A binder for this site on the archaeal large ribosomal subunit protein eL18 faces a chemically mixed surface, where nonpolar side chains lie among exposed loop backbone and charged groups. It must cover the nonpolar parts without stranding polar atoms away from water. The variants of a 74-residue helical minibinder described here are each compared with the reference, meaning the best design so far. All structures and effects on binding are computed predictions, not laboratory measurements.

Target sequence: MKPTGPTNIRLVRMIRNLEIASRVNDAPIWKAVAEKLRRQTRRRIEVNLWKIEKYSDGVAAVVVPGKVLGEGEITKPVIVAAAGFTRSAKRKIEEAGGKAILLDDYAKINPKGSHTRIVG

Starting binder and initial reference: GIFEAYREYFRTKSKEAEERLAREMRKALEKLKKGKLSDNESAAFEFLYTVYMFSGGKAPKKLQELMEEFARNQ

Here is the predicted structure of the unmutated complex.
Amino acid sequence: MKPTGPTNIRLVRMIRNLEIASRVNDAPIWKAVAEKLRRQTRRRIEVNLWKIEKYSDGVAAVVVPGKVLGEGEITKPVIVAAAGFTRSAKRKIEEAGGKAILLDDYAKINPKGSHTRIVG
Amino acid sequence: GIFEAYREYFRTKSKEAEERLAREMRKALEKLKKGKLSDNESAAFEFLYTVYMFSGGKAPKKLQELMEEFARNQ
């Protein structure tokens, strides 16, 4: 049985907010993220910390169009923006000095998406 | 650089680490005013600004002022 509760509503709003952010800010990255999230609703993309660590050099933030899982380690401060996080993933990111942020919240802080990298 | 100084500041919260971070941020702000900020330095400021914004604007006063100055000069 497919869940139809607040989580689906939040995902729909997140996608819509990212599409708006892309248009308002002339920032194609947020449209690209929204498109990946739309495709993820049938097949969830889940990215572990070890993959984020691998691709986090030289950026302010890593953007995941899906859920972040807690396997692996984060050894340096990095912003991770995603649709969701496990408790362990959020804890490990924050313990390393970074932040775990929802995608549309991050788009408000960094409207152009400068110094970001999409993982997933 | 700024990321290294922030890492030390985050781990220790010492006045010495805070002052080093402030010095690195000031050096980078001077480069920004001259149009010579590197991509790595720009990424570091974007990172710090995000941490500051998501912490509800909670940072030592000196660091807060530097992050706000960076934002004004973008």

It would seem that leucine in place of the binder's Arg7, glutamine in place of Phe10 and leucine in place of Phe47 leave predicted affinity far lower. Originally, Arg7 hydrogen-bonds to the backbone of target Thr75, Phe10 covers target Glu95 to Gly97, and Phe47 lies among target Ala60, Pro77, Val78, Ile79 and Gly98. The variant cannot be placed reliably, and no single substitution can be blamed.

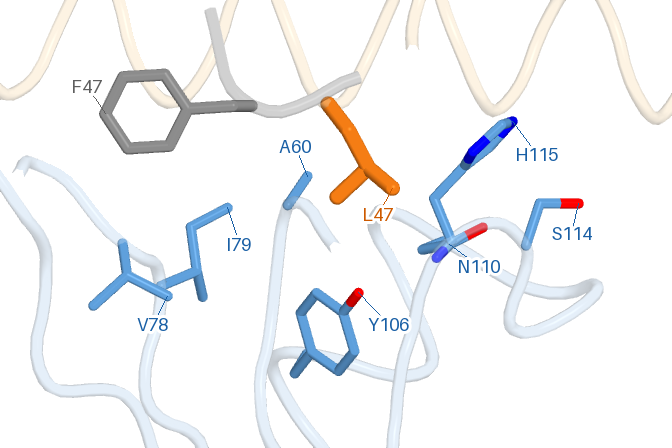
Leucine in place of Phe47 near target Ala60, Val78 and Ile79, with the old side chain gray, the new one orange and target residues blue. Dashes in these pictures mark polar contacts in a single prediction; the text follows the consensus of the predictions, so the two can differ.

With glutamate in place of Asp39 and alanine in place of Phe54, predicted binding strength seems higher than for the reference. Both positions lie on the binder's third helix. Either acid at position 39 only grazes target His115, while alanine still meets target Lys99 and Ile101. The phenyl ring may have been too bulky here, although neither change is tested alone. Both are carried into the new reference.

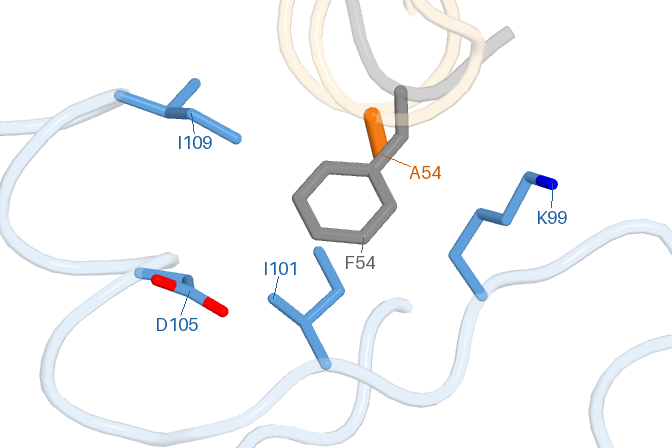
Alanine in place of Phe54, beside target Lys99 and Ile101.

Modelled binding with lysine in place of Arg7 resembles that of the reference. Lysine keeps the contact with target Pro77 but gives up the hydrogen bond to the target's Thr75 backbone, suggesting that this bond is dispensable. Arg7 is retained.

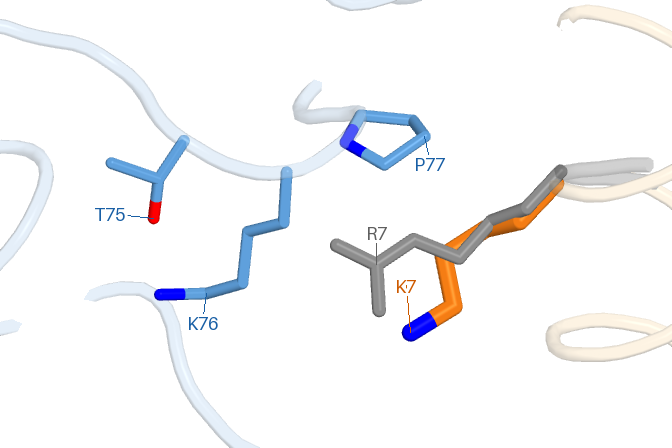
Lysine in place of Arg7, beside target Thr75, Lys76 and Pro77.

With tyrosine in place of both Phe10 and Thr50, and tryptophan in place of Val51, the design is expected to be an equivalent binder. Tyr10 hydrogen-bonds to the backbone of target Glu94, and Tyr50 to target Asn110. However, Trp51 lacks valine's contact with target Lys99, and binder Ser42 lets go of target His115. Gains and losses may cancel, and the reference stands.

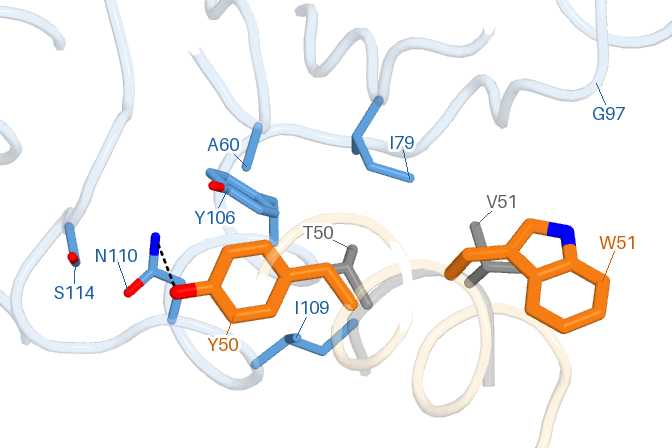
Tyrosine in place of Thr50 and tryptophan in place of Val51, near target Ile79, Tyr106 and Asn110.

In the variant with lysine in place of Glu39, the predicted interaction is preserved. Both side chains merely brush target His115, which probably explains why reversing the charge matters so little. The substitution is not kept.

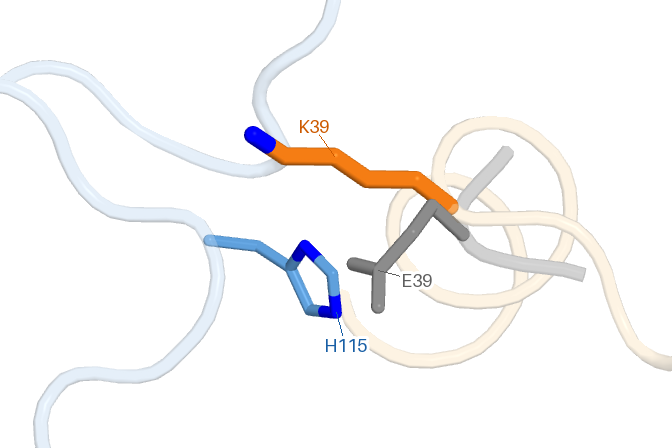
Lysine in place of Glu39, near target His115.

Glutamine in place of Ala43 would seem to leave computed affinity where it was. Alanine touches target His115, whereas glutamine also reaches target Gly58, Val59 and Ala60 and hydrogen-bonds to the Val59 backbone. The cost of ordering and desolvating a flexible amide may offset these additions. Ala43 stays.

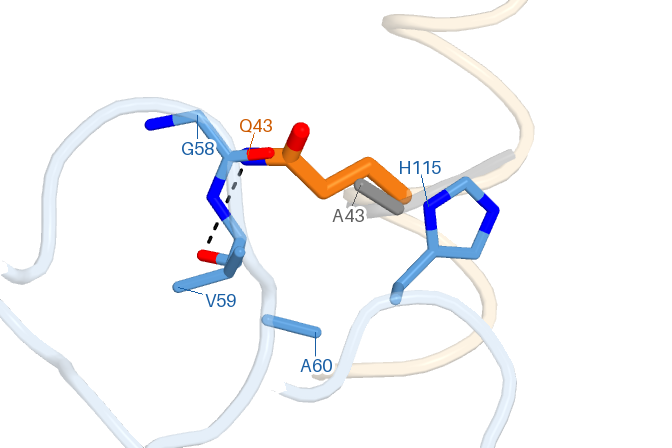
Glutamine in place of Ala43, with target Gly58, Val59, Ala60 and His115.

With isoleucine in place of Tyr6, tryptophan in place of Arg7 and valine in place of Thr50, predicted binding strength is far below that of the reference. In the reference, Tyr6 and Arg7 bond to the target backbone at Gly97 and Thr75, which their greasier replacements are unlikely to reproduce. Valine roughly preserves the shape of Thr50, which rests against target Ile79, Tyr106 and Ile109. No dependable bound arrangement emerges to show which change matters.

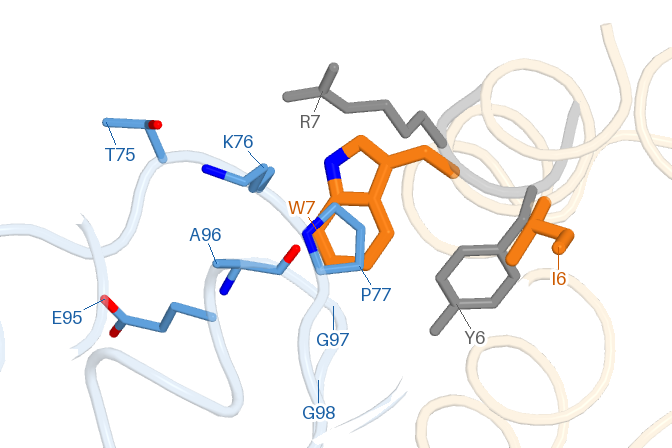
Tryptophan in place of Arg7 and isoleucine in place of Tyr6, overlaid on the reference pose near target Thr75, Pro77 and Gly97.

Modelled binding with glutamate in place of Phe3 and methionine in place of Phe10 trails the reference by a wide margin. Glu3 loses the ring's contact with target Pro77, and Met10 finds no lasting hold where phenylalanine covered target Glu95 to Gly97. Together, the changes plausibly loosen the binder's first helix at both positions.

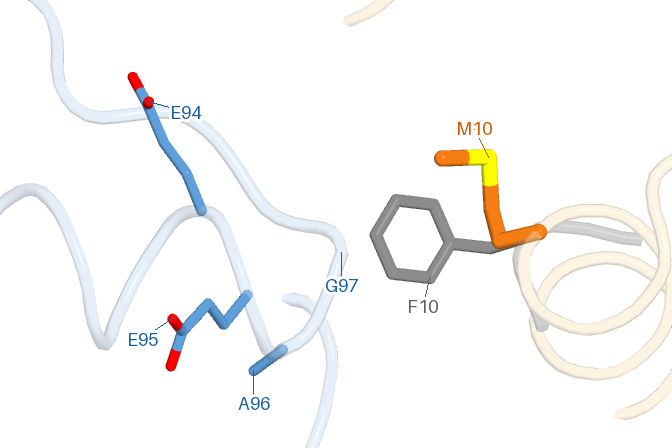
Methionine in place of Phe10, beside target Glu94 to Gly97.

With glutamine in place of Phe10 and aspartate in place of Ser55, the design is predicted to be an inferior binder. Asp55 forms a salt bridge with target Lys99, which serine hardly reached, but Gln10 only skims target Gly97 and binder Ala54 parts from target Ile101. The new charge pair apparently cannot repay the lost packing.

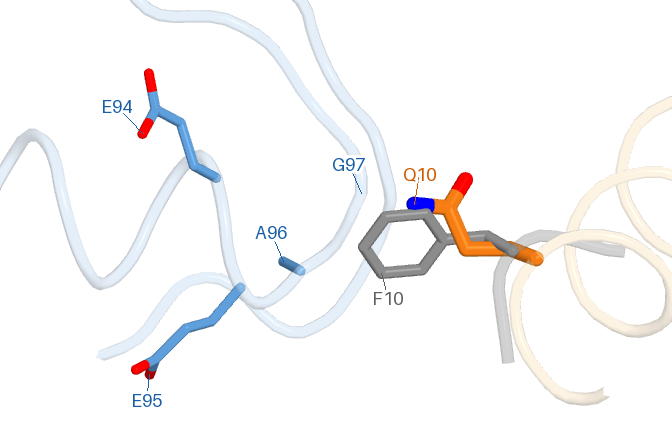
Glutamine in place of Phe10, beside target Glu94 to Gly97.

In the variant with serine in place of Tyr6, glutamate in place of Arg7 and aspartate in place of Glu46, the computed interaction is greatly weakened. In the reference, Tyr6 and Arg7 both lean on target Pro77, and Glu46 hydrogen-bonds to target Asn110. Removing a ring, reversing a charge and shortening an acid could each contribute, but the variant's position on the target is too uncertain to tell.

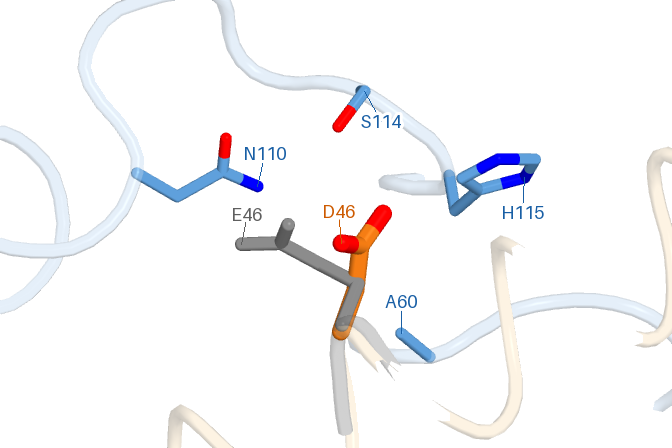
Aspartate in place of Glu46, overlaid on the reference pose near target Ala60, Asn110, Ser114 and His115.

It would seem that methionine in place of Phe3 leaves predicted affinity higher. Both residues rest against target Pro77, so the contacts alone do not explain the gain. A flexible nonpolar chain may fit the proline more comfortably than a rigid ring does. This variant becomes the reference.

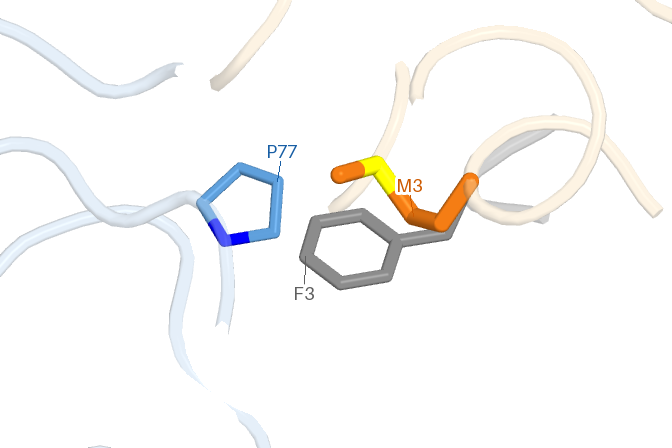
Methionine in place of Phe3, beside target Pro77.

With glutamine in place of Glu39, tyrosine in place of Phe47 and serine in place of Met53, modelled binding strength seems far lower than for the reference. No trustworthy complex is obtained. Since position 39 tolerates even lysine, likelier causes are a hydroxyl forced into the largely nonpolar surroundings of Phe47, or loss of the Met53 contact with target Ile109.

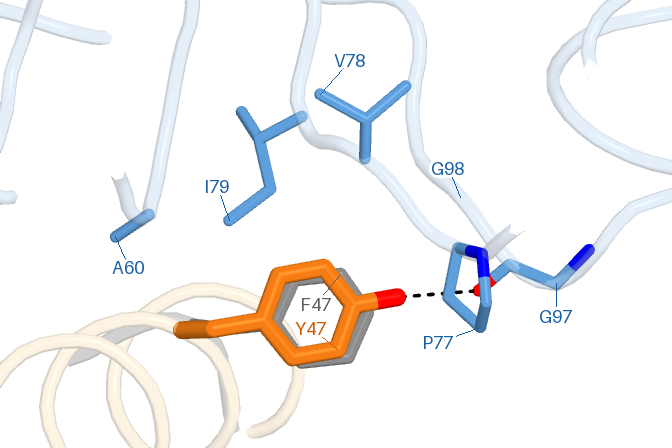
Tyrosine in place of Phe47, among target Ala60, Pro77, Val78 and Ile79.

Predicted binding with glutamine in place of Glu46, asparagine in place of Ser55 and leucine in place of Asn73 resembles that of the reference. Gln46 stays against target Ala60 but loses target Asn110, while Asn55 gains a hydrogen bond to target Lys99. Position 73 has no persistent contact either way. These polar exchanges may be minor or may balance, and none is adopted.

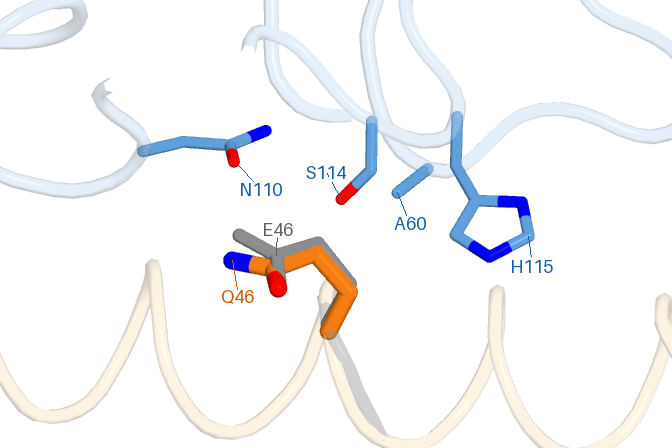
Glutamine in place of Glu46, near target Ala60 and Asn110.

With aspartate in place of Phe47 and serine in place of Val51, the design is expected to prove a far inferior binder. In the reference, Phe47 fills the space among target Ala60, Pro77 and Ile79, and Val51 lies against target Lys99. The variant settles into no reliable position. A short, charged side chain probably suits that nonpolar patch poorly, though the loss of valine may add to the damage.

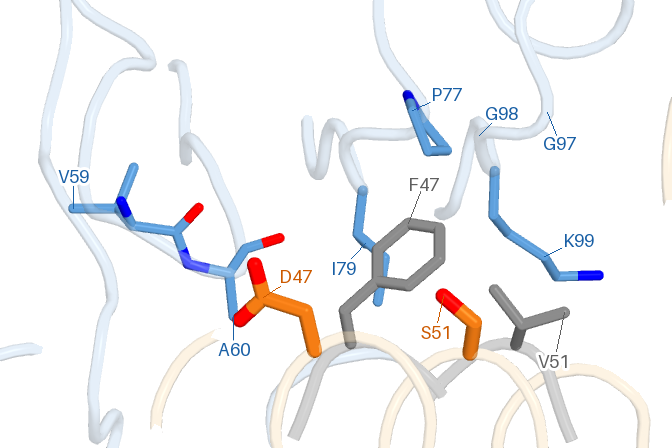
Aspartate in place of Phe47 and serine in place of Val51, near target Ala60, Pro77, Ile79 and Lys99.

In the variant with lysine in place of Arg7 and glutamine in place of Glu46, the modelled interaction is preserved. Lys7 still touches target Pro77, though not Lys76, and Gln46 meets target Ala60 and Asn110 without glutamate's hydrogen bond. Neither that bond nor the negative charge appears essential. The reference is unchanged.

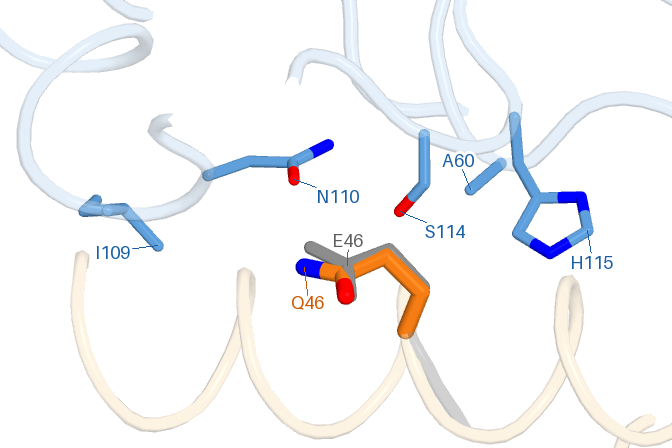
Glutamine in place of Glu46, near target Ala60, Ile109 and Asn110.

Asparagine in place of Tyr6 would seem to leave predicted affinity far lower. Tyrosine spans target Pro77 and Gly97 and hydrogen-bonds to the Gly97 backbone, whereas asparagine scarcely reaches Pro77. Binder Phe10 also loses target Glu95, and binder Phe47 loses target Ala60. Because this substitution is made alone, it points to Tyr6 as an anchor that may also help seat the other rings.

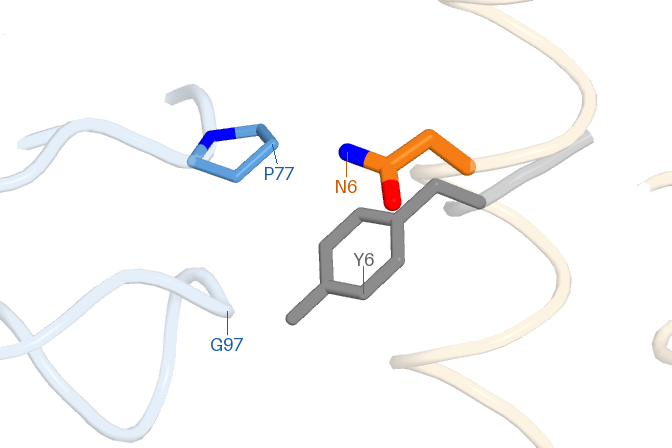
Asparagine in place of Tyr6, near target Pro77 and Gly97.

With aspartate in place of Glu39, methionine in place of Phe45 and tryptophan in place of Glu46, computed binding strength seems higher than for the reference. Trp46 gives up the contact with target Ala60 and the hydrogen bond to target Asn110, but lies across target Asn110, Ser114 and His115. Position 39 remains marginal, and position 45 has no consistent target contact before or after. The broad indole ring is thus the likeliest source of the gain, though no variant isolates it. All three substitutions enter the reference.

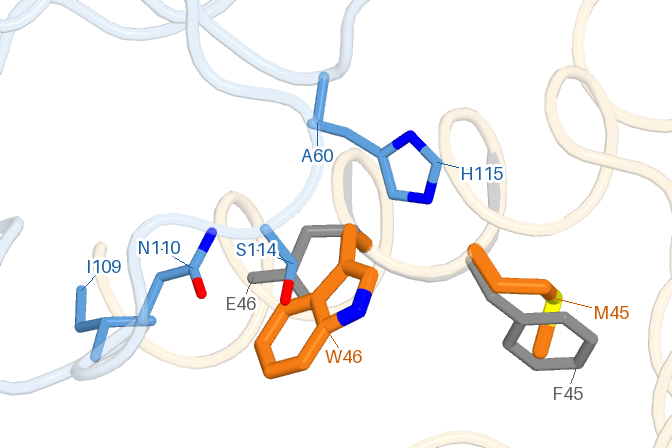
Tryptophan in place of Glu46 and methionine in place of Phe45, with target Asn110, Ser114 and His115.

Predicted binding with lysine in place of both Arg26 and Ala71 resembles that of the reference. Position 26, on the binder's second helix, does not engage the target with either residue, and Lys71, on the fourth, only just reaches target Ile109. Elsewhere, binder Asp39 gains contact with target His115 as binder Trp46 loses it, and binder Phe47 parts from target Ala60. These shifts appear to have little net effect, and neither lysine is kept.

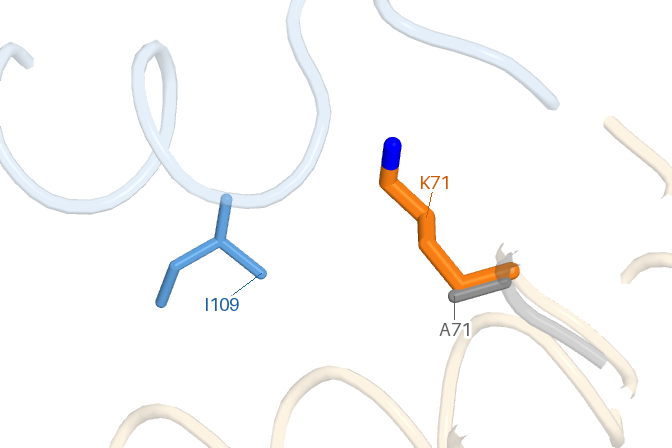
Lysine in place of Ala71, near target Ile109.

The best design overall carries methionine in place of Phe3 and of Phe45, tryptophan in place of Glu46 and alanine in place of Phe54, with position 39 back at its original aspartate. It is predicted to bind far better than the starting design, and its interface is modelled with confidence.

Final binder: GIMEAYREYFRTKSKEAEERLAREMRKALEKLKKGKLSDNESAAMWFLYTVYMASGGKAPKKLQELMEEFARNQ

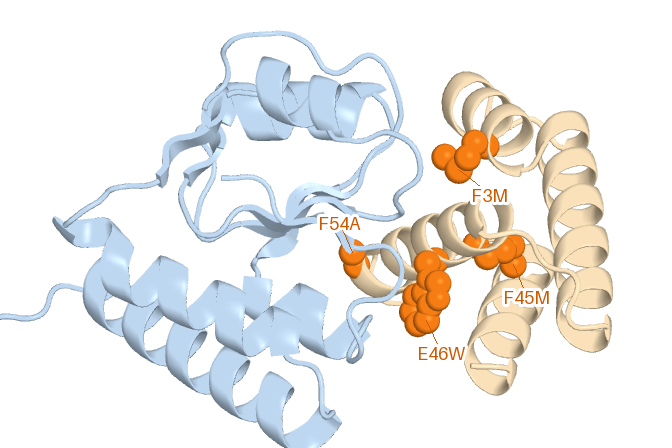
The whole final complex, with the target pale blue, the binder pale orange and side chains that differ from the start shown as orange spheres.

The predictions favor a binder that presents aromatic rings from its first and third helices. On the first helix, they favor tyrosine at position 6 against target Pro77 and Gly97, and a ring at position 10 beside the same glycine. Methionine is preferred to phenylalanine at position 3, and either arginine or lysine serves at position 7. On the third helix, they favor phenylalanine at position 47 in the nonpolar patch around target Ile79, with binder Tyr49, Thr50 and Met53 covering target Ile109. Tryptophan at position 46 and a small residue at position 54 also appear favorable, although each arrives alongside other substitutions.

The changes to avoid, by these predictions, are shrinking Tyr6 to a small polar residue and, on the evidence of combined substitutions, removing the ring at position 10, replacing Phe47 even with leucine or tyrosine, or putting an acid at position 3 or 7. Charge at position 39 seems to matter little, and variants that add hydrogen bonds or a salt bridge at positions 43, 50 or 55 bring no predicted gain. Well-fitted nonpolar packing appears to count for more at this site than extra polar contacts.